# Covering an Oily Patch Ringed with Charge: A Minibinder for SAMN05444682_1052

The chemical problem here is one of mixed company. The target, the bacterial UPF0102 protein SAMN05444682_1052, offers a small oily patch built from methionine, proline, tyrosine and isoleucine. Crowded around it are arginines, acidic residues and an exposed tryptophan. A binder has to cover the oily part without leaving the charges nearby unanswered.

Target sequence: MSKSLQTGIQGEDVAVQLLKQQGYRIRCRNWRYKNLEVDVIAEEENILVFIEVKTRAHHAYGMPYEFVDAAKQAKLIRAANQYIAANRYGGEIRFDVVSILYSRENNTYNTRLIRDAFWPD

Starting binder, a 93-residue minibinder: DLEYEVWEAIQDNSDPIGKKLRKHPKAARKIRKLVRKLKKLLIKGGDNDEMLKILEEIRKIVEEAGGDTSEVEELFRLIRKRKKRREEEEENQ

Modelled complex:
């Protein structure tokens, strides 16, 4: 327990802590269906949110929306469609990204929540 | 960088607008769509005048829902700053 907090904290655990601090309610983690995956599914107010967690080892250049390429975006959109059909969800959905920069020297995380990072047409 | 600053400001200012409009879900949805248009324009290096027109629409919706427009005015300020910078760059070429 304390070891996983000190030495084994994974980026996803950090992301979930951030999301909870921001008022998200976690529905599930590591959702899978066939070849489709979603790192975190949560609710913020009345919106169902599908969240991709990106862990990076170095400072990255580029705009936040560049963290998830088009192929990954398409897979996440397909995953969300499958999830909402299976759960008979008819409300609004959103796709967020949590970007995590991990420093081994400090054992610290620099996190960034990007709400509504991409969307289907 | 000014582009990054603008993107951050859109996110930071649109989140509070959405919270203020929780009791006006149709207005909140309209604003989310307009914010997406704004982000698309920024991604494409798009025209500042088009961005200002989108901000005018957002301001109108916020005003009609009874909200204060301070977050929208901050976005106006930044897009006008971006427009002025581009005009200066064109003059120096």
């Amino acid at each position: 327990m304390s070891k996983s907090l000190q030495t084994g904290i994974q980026g996803e655990d950090v992301a979930v802590q951030l999301l909870k601090q921001q008022g998200y309610r976690i529905r599930c983690r590591n959702w899978r269906y066939k070849n489709l995956e979603v790192d975190v599914i949560a609710e913020e107010e009345n919106i169902l949110v599908f969240i991709e967690v990106k862990t990076r080892a170095h400072h990255a250049y580029g705009m936040p929306y560049e963290f998830v390429d088009a192929a990954k975006q398409a897979k996440l959109i397909r995953a969300a469609n499958q999830y909402i059909a299976a759960n008979r969800y008819g409300g609004e959905i959103r796709f967020d990204v949590v970007s995590i920069l991990y420093s081994r020297e400090n054992n610290t995380y620099n996190t960034r929540l990007i709400r509504d990072a991409f969307w289907p047409d | 960088d000014l582009e990054y600053e603008v993107w951050e400001a859109i996110q930071d200012n649109s989140d509070p607008i959405g919270k203020k409009l929780r009791k006006h879900p149709k207005a909140a949805r309209k604003i989310r769509k307009l914010v997406r248009k704004l982000k698309k324009l920024l991604i494409k290096g798009g025209d500042n005048d088009e961005m200002l027109k989108i901000l005018e629409e957002i301001r109108k919706i916020v005003e009609e829902a009874g909200g204060d427009t301070s977050e929208v005015e901050e976005l106006f300020r930044l897009i006008r700053k971006r427009k002025k910078r581009r005009e200066e760059e064109e003059e120096n070429q």

Everything said here about structure and binding was computed from models, and no experiment has yet tested it.

Two binder helices did most of the work in the starting model. On helix 1, Y4 and W7 covered the target's M63 and P64, with W7 also reaching Y65, while E8 and D15 formed salt bridges with the target's R112 and R115. On helix 2, R32 paired with E92 and R36 with D116, while R36, K39 and K40 lay against W119. Each step below mutated the best design so far, which I call the parent. It is worth guessing each outcome before reading on.

## Step 1: K39H

The first mutation fell on helix 2 of the binder. K39 had hydrogen-bonded to the backbone of the target's D116 and rested against W119.

It was through K39H that the binder was modified, and its predicted affinity for the target fell. The parent stayed as it was. The model gave no trustworthy arrangement for the mutant, so its contacts cannot be read. A likely reason is that histidine, shorter than lysine and mostly uncharged, was a poor substitute beside acidic D116.

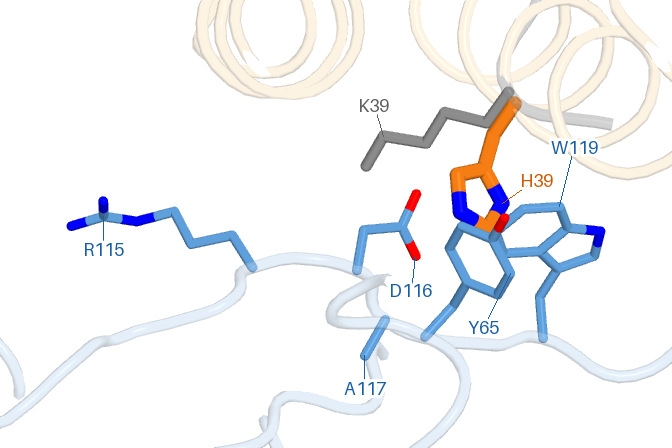
K39H laid onto the earlier design's pose, with the old side chain in gray, the new one in orange and target residues including D116 and W119 in blue. Here and below, any dashes link polar atoms that lie close in one sampled model; a bond that most other predictions lack is treated as absent in the text.

## Step 2: E8F

On helix 1, E8 had sat against the target's R112 and formed a salt bridge with it. This mutation exchanged that charge for an aromatic ring.

With E8F applied to the binder, binding was predicted to go up, and the mutant became the new parent. F8 now lay against P64, R112 and I114. The ring probably suited this spot because it could cover the oily P64 and I114 while still lying against the arginine.

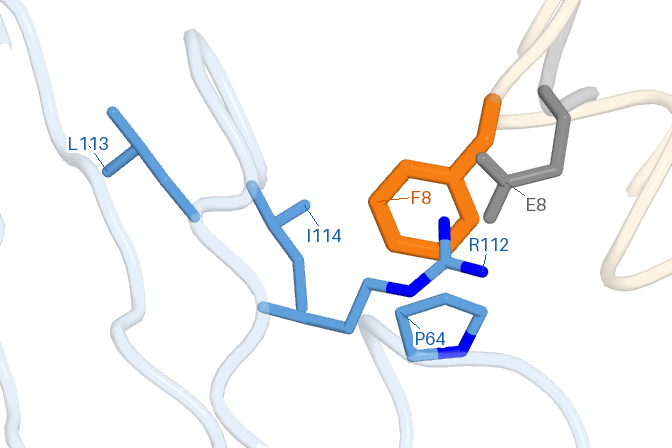
E8F beside the target's P64, R112 and I114.

## Step 3: F8L, R22H and R36H

Three binder positions changed together. F8 had covered P64, R112 and I114; R22, in a loop, had paired with the target's E45; and R36 had paired with D116 while resting on W119.

Modelled binding of the target by this binder after F8L, R22H and R36H deteriorated badly, and the parent was kept. No reliable pose emerged to show what the new side chains did. Two arginines facing acidic residues had become mostly neutral histidines, which may have contributed, but the three mutations cannot be separated.

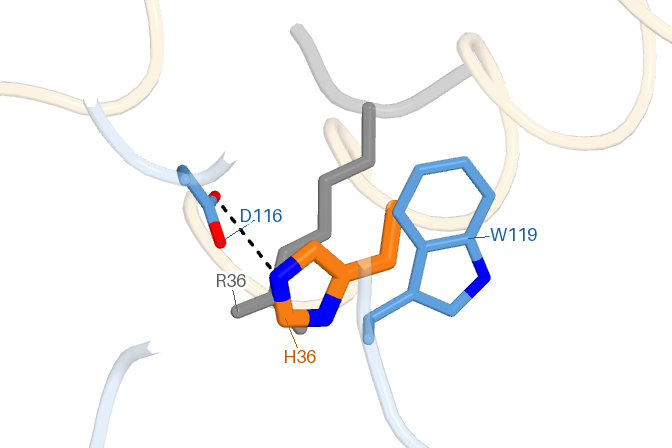
R36H near the target's D116 and W119.

## Step 4: I43Q

Near the end of helix 2, I43 had packed against the target's Y65. The mutation put a polar side chain of moderate length in its place.

With I43Q, the predicted hold of the binder on the target was essentially unchanged, so the parent kept its isoleucine. Q43 still packed against Y65. Keeping that contact probably explains why the loss of an oily side chain cost so little.

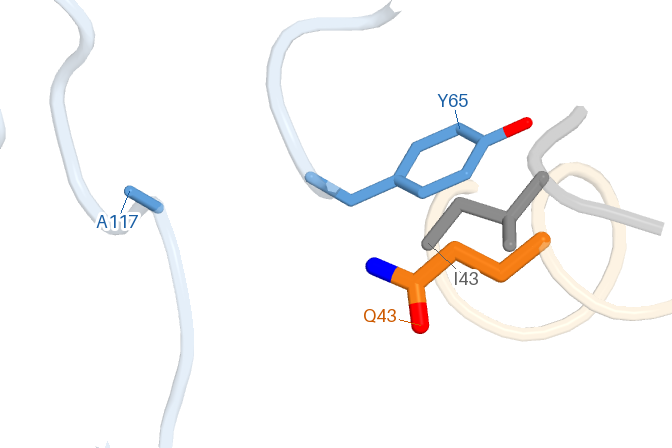
I43Q near the target's Y65 and A117.

## Step 5: P16A, G18F and I43Q

I43Q returned, this time with two companions. P16 and G18, toward the end of helix 1, had made no steady contact with the target, while I43 again packed on Y65.

When P16A, G18F and I43Q were introduced together, binding to the target was predicted to improve, and the triple mutant became the parent. Q43 kept its place on Y65, while A16 and F18 still had no steady target contact. I43Q alone had made little difference, so the gain seems to need P16A, G18F or the combination. The contacts do not say how.

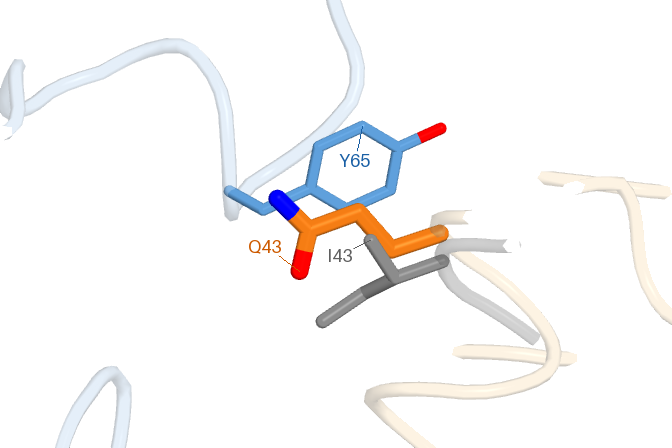
I43Q, one of the three mutations, beside the target's Y65.

## Step 6: Q11I, R36Q and K40I

The next three mutations all replaced polar or charged residues at the interface. Q11 had hydrogen-bonded to the backbone of the target's L113 and R115 and packed on I114 and R115. R36 had paired with D116 and rested on W119, and K40 had formed a salt bridge with D121.

Under Q11I, R36Q and K40I, the interface with the target was expected to become far weaker, and the parent stood. I11 kept only its packing on I114, Q36 held D116 by a hydrogen bond and still touched W119, and I40 moved onto W119. F8 also lost its contact with I114. Removing two positive charges near acidic D116 and D121 probably hurt, though the shares of the three mutations remain unknown.

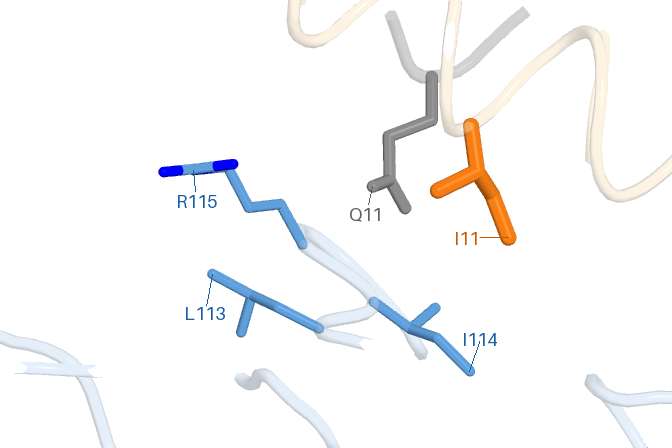
Q11I beside the target's L113, I114 and R115.

## Step 7: Y4F, F8E and Q11D

These three mutations lay along helix 1. Y4 had lightly touched G62, M63 and R112; F8 had covered P64, R112 and I114; and Q11 had made its backbone hydrogen bonds to L113 and R115.

It was through Y4F, F8E and Q11D that the binder was modified, and its computed affinity for the target fell steeply. The parent was retained. F4 packed on M63, P64 and R112, and E8 rebuilt the salt bridge with R112, but D11 only grazed I114 and R115. The binder's R22 also lost its pairing with E45. Giving up the aromatic ring at position 8 probably contributed, since the reverse exchange had helped, but this set does not isolate it.

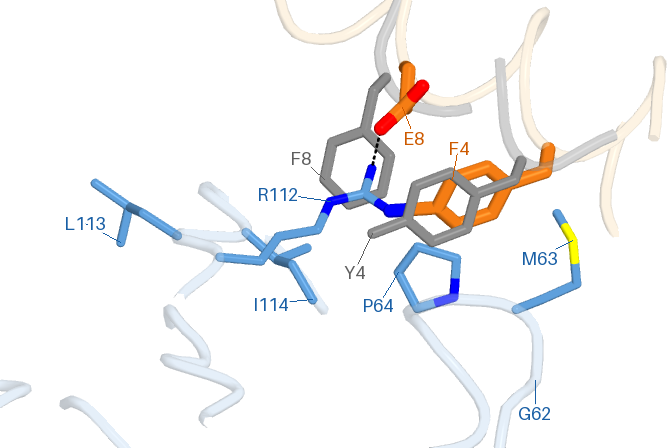
Y4F and F8E near target residues including M63, P64 and R112.

## Step 8: D68S

This mutation moved away from the interface. D68 sits in a binder loop and had no steady contact with the target.

With D68S applied to the binder, binding was predicted to stay flat, and the parent did not change. S68 made no steady contact either. Distance from the target is the likely reason for the small effect.

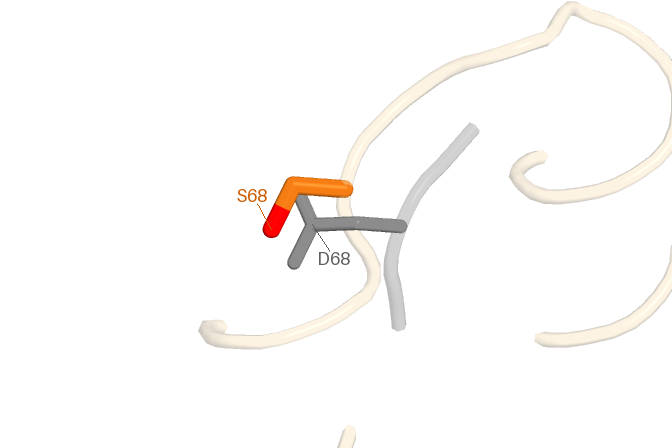
D68S in its binder loop, with no target residue close enough to be drawn.

## Step 9: L42M

L42, on helix 2, had made only slight contact with the target's M63 and Y65. The mutation exchanged one oily side chain for another, more flexible one.

Predicted binding of the target by this binder after L42M improved, and the mutant became the parent. Yet M42 made only light contact with Y65. Elsewhere, E3 lost its packing on M63, and Q11 lost its hydrogen bond to the backbone of L113. The listed contacts therefore do not explain the gain.

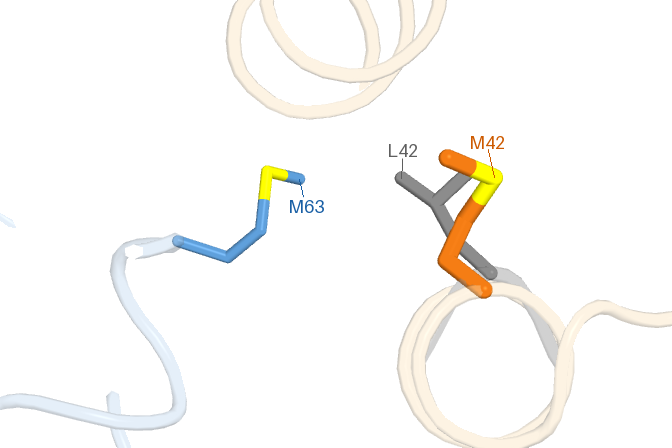
L42M near the target's M63.

## Step 10: F8Q

Position 8 was now tested alone. In the current parent, F8 packed on the target's P64 and R112.

With F8Q, the modelled hold of the binder on the target loosened, so phenylalanine stayed. Q8 hydrogen-bonded to R112, and Y4 gained packing on P64 and its own hydrogen bond to R112, but D12 lost its salt bridge with that arginine. Glutamine was probably the poorer fit because its polar side chain could not replace the oily cover that the ring gave P64.

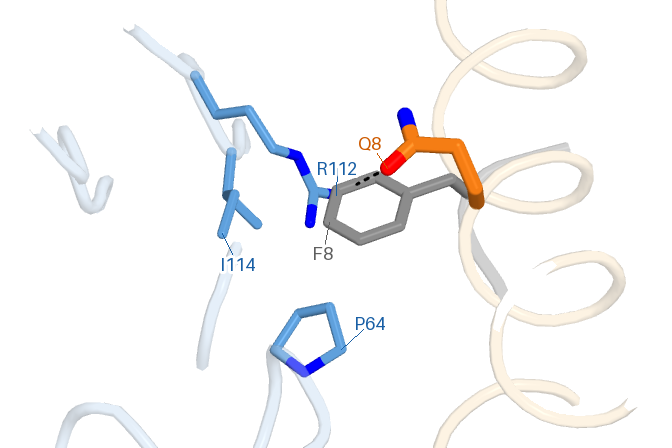
F8Q beside the target's P64, R112 and I114.

## Step 11: D12Y

One turn along helix 1 from position 8, D12 had formed a salt bridge with the target's R112. This mutation replaced the charge with a large aromatic side chain.

When D12Y was introduced into the binder, binding to the target was predicted to stay about the same, and the parent kept its aspartate. Y12 lightly touched R112 and L113. That remaining contact may have offset part of the lost charge pairing.

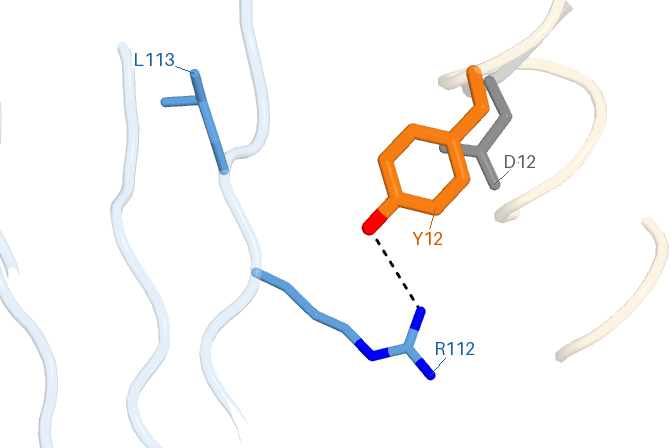
D12Y near the target's R112 and L113.

## Step 12: F8I, D15E and R36M

Here an oily exchange, a charge-preserving one and a charge-removing one came together. F8 had packed on P64 and R112, D15 had paired with R115, and R36 had paired with D116 while resting on W119.

Under F8I, D15E and R36M, the interface with the target was predicted to become much weaker, and the parent was kept. The model settled on no dependable pose, so the new contacts are unknown. Losing the positive charge opposite D116 is one plausible contributor, but none of the three can be singled out.

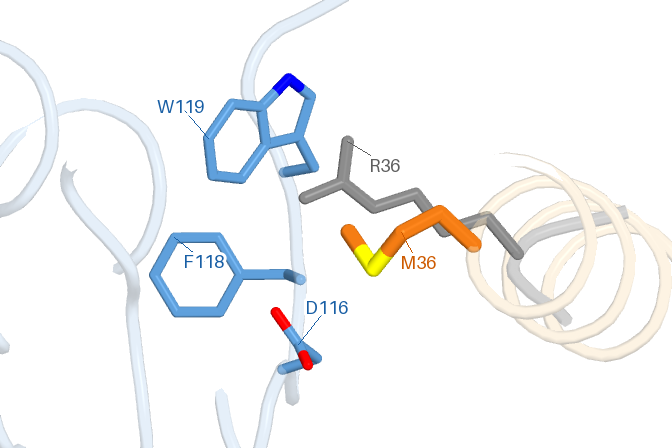
R36M near the target's D116, F118 and W119.

## Step 13: E3S

E3, near the start of helix 1, had just brushed the target's M63. Serine is smaller and carries no charge.

It was through E3S that the binder was modified, and its predicted affinity for the target held steady. The parent remained in place. S3 brushed M63 just as lightly, so there was probably little contact to lose.

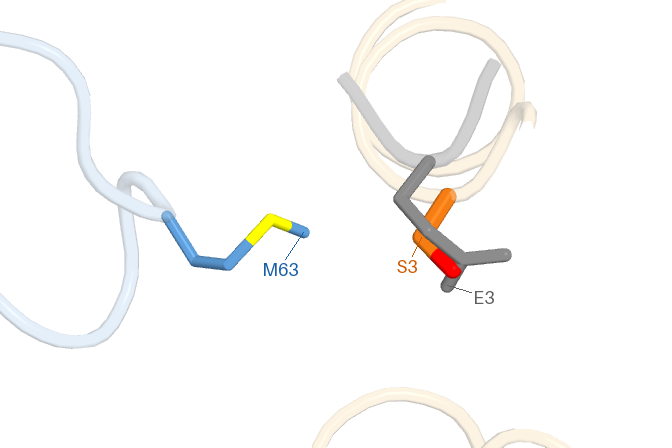
E3S near the target's M63.

## Step 14: R32I

On helix 2, R32 had formed a salt bridge with the target's E92, but it also sat close to R94, which carries the same charge. The mutation removed the binder's charge altogether.

With R32I applied to the binder, binding was predicted to stay level, and the parent kept its arginine. I32 made only slight contact with D116. Losing the attraction to E92 may have been balanced by relief from the repulsion of R94.

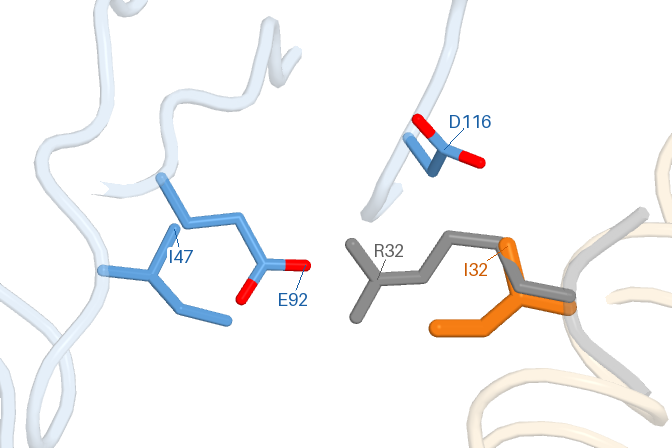
R32I near the target's I47, E92 and D116.

## Step 15: Q11R, R32A and K40R

Q11 had packed on the target's I114 and hydrogen-bonded to the backbone of R115. R32 had its mixed position between E92 and R94, and K40 rested on W119.

Modelled binding of the target by this binder after Q11R, R32A and K40R deteriorated sharply, leaving the parent in place. No convincing pose was found. Q11R would bring a positive charge toward the target's R115, a likely source of repulsion, although the set does not prove it.

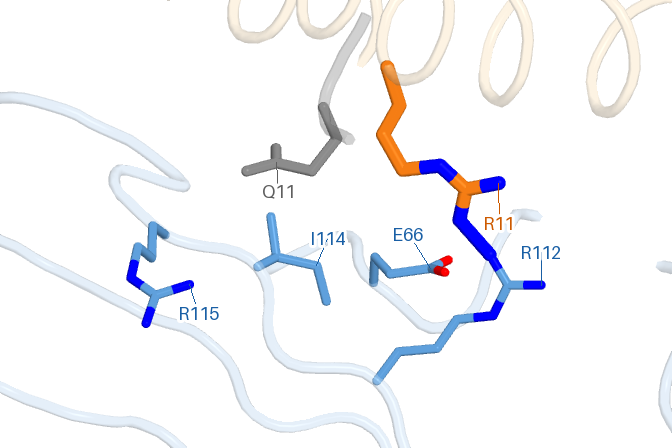
Q11R near target residues including R112, I114 and R115.

## Step 16: D12L

Position 12 came up once more. As before, D12 had formed a salt bridge with the target's R112, and this time an oily side chain replaced it.

With D12L, the computed hold of the binder on the target loosened, and the parent kept D12. L12 made no steady contact with the target. Unlike tyrosine, which still touched R112, leucine probably offered nothing in exchange for the lost charge.

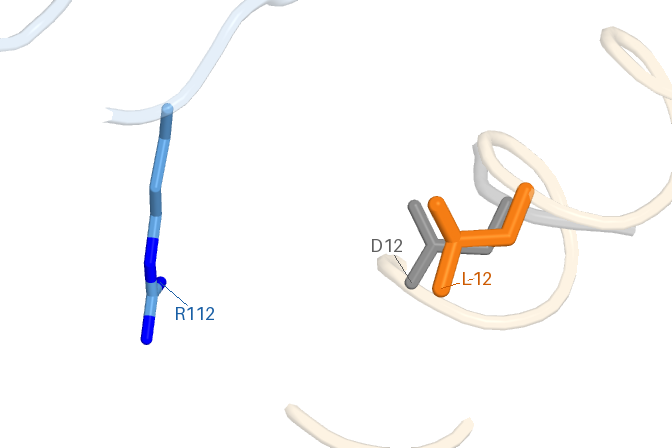
D12L near the target's R112.

## The Design That Came Through

The best design overall was the parent left by L42M. It carries E8F, P16A, G18F, L42M and I43Q, and its binding is predicted to be far better than that of the starting binder.

Final binder: DLEYEVWFAIQDNSDAIFKKLRKHPKAARKIRKLVRKLKKLMQKGGDNDEMLKILEEIRKIVEEAGGDTSEVEELFRLIRKRKKRREEEEENQ

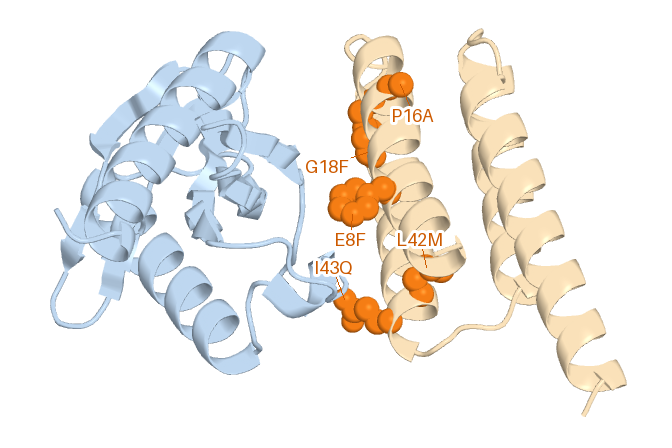
The whole final complex, with the target in pale blue, the binder in pale orange and the side chains that differ from the start as orange spheres.

## What This Target Wants from a Binder

The predictions favor an aromatic side chain at binder position 8, against the target's P64 and R112. Phenylalanine was predicted to beat both glutamate and glutamine in single exchanges. Leucine and isoleucine appeared only in sets that failed in the model, so they remain unresolved. In the final model, Y4 and W7 continue this cover over M63, with W7 also reaching P64 and Y65. W7 was never varied, and Y4 only in a group.

Helix 2 appears to need positive charge where it meets D116 and W119. K39 has the clearest support, because histidine alone was predicted to weaken binding. R36 and K40 make sensible contacts there, but they were changed only in groups, as was R22 opposite E45. R32 looks more open to change, since isoleucine was tolerated beside the mixed charges of E92 and R94.

Facing R112, position 12 favors aspartate over leucine, while tyrosine came out about even. D15 pairs with R115, though its one mutation came in a group. Position 11 suits a polar, uncharged side chain that can reach the backbone of R115; isoleucine, aspartate and arginine there all came in sets predicted to do badly, so the caution is provisional.

Glutamine at position 43 keeps contact with Y65, and methionine is favored at 42 for reasons the contacts do not show. The same doubt covers P16A and G18F, which helped only as part of a set. The things to avoid, then, are polar replacements for F8, histidine at 39 and leucine at 12, along with stripping several charged contacts at once.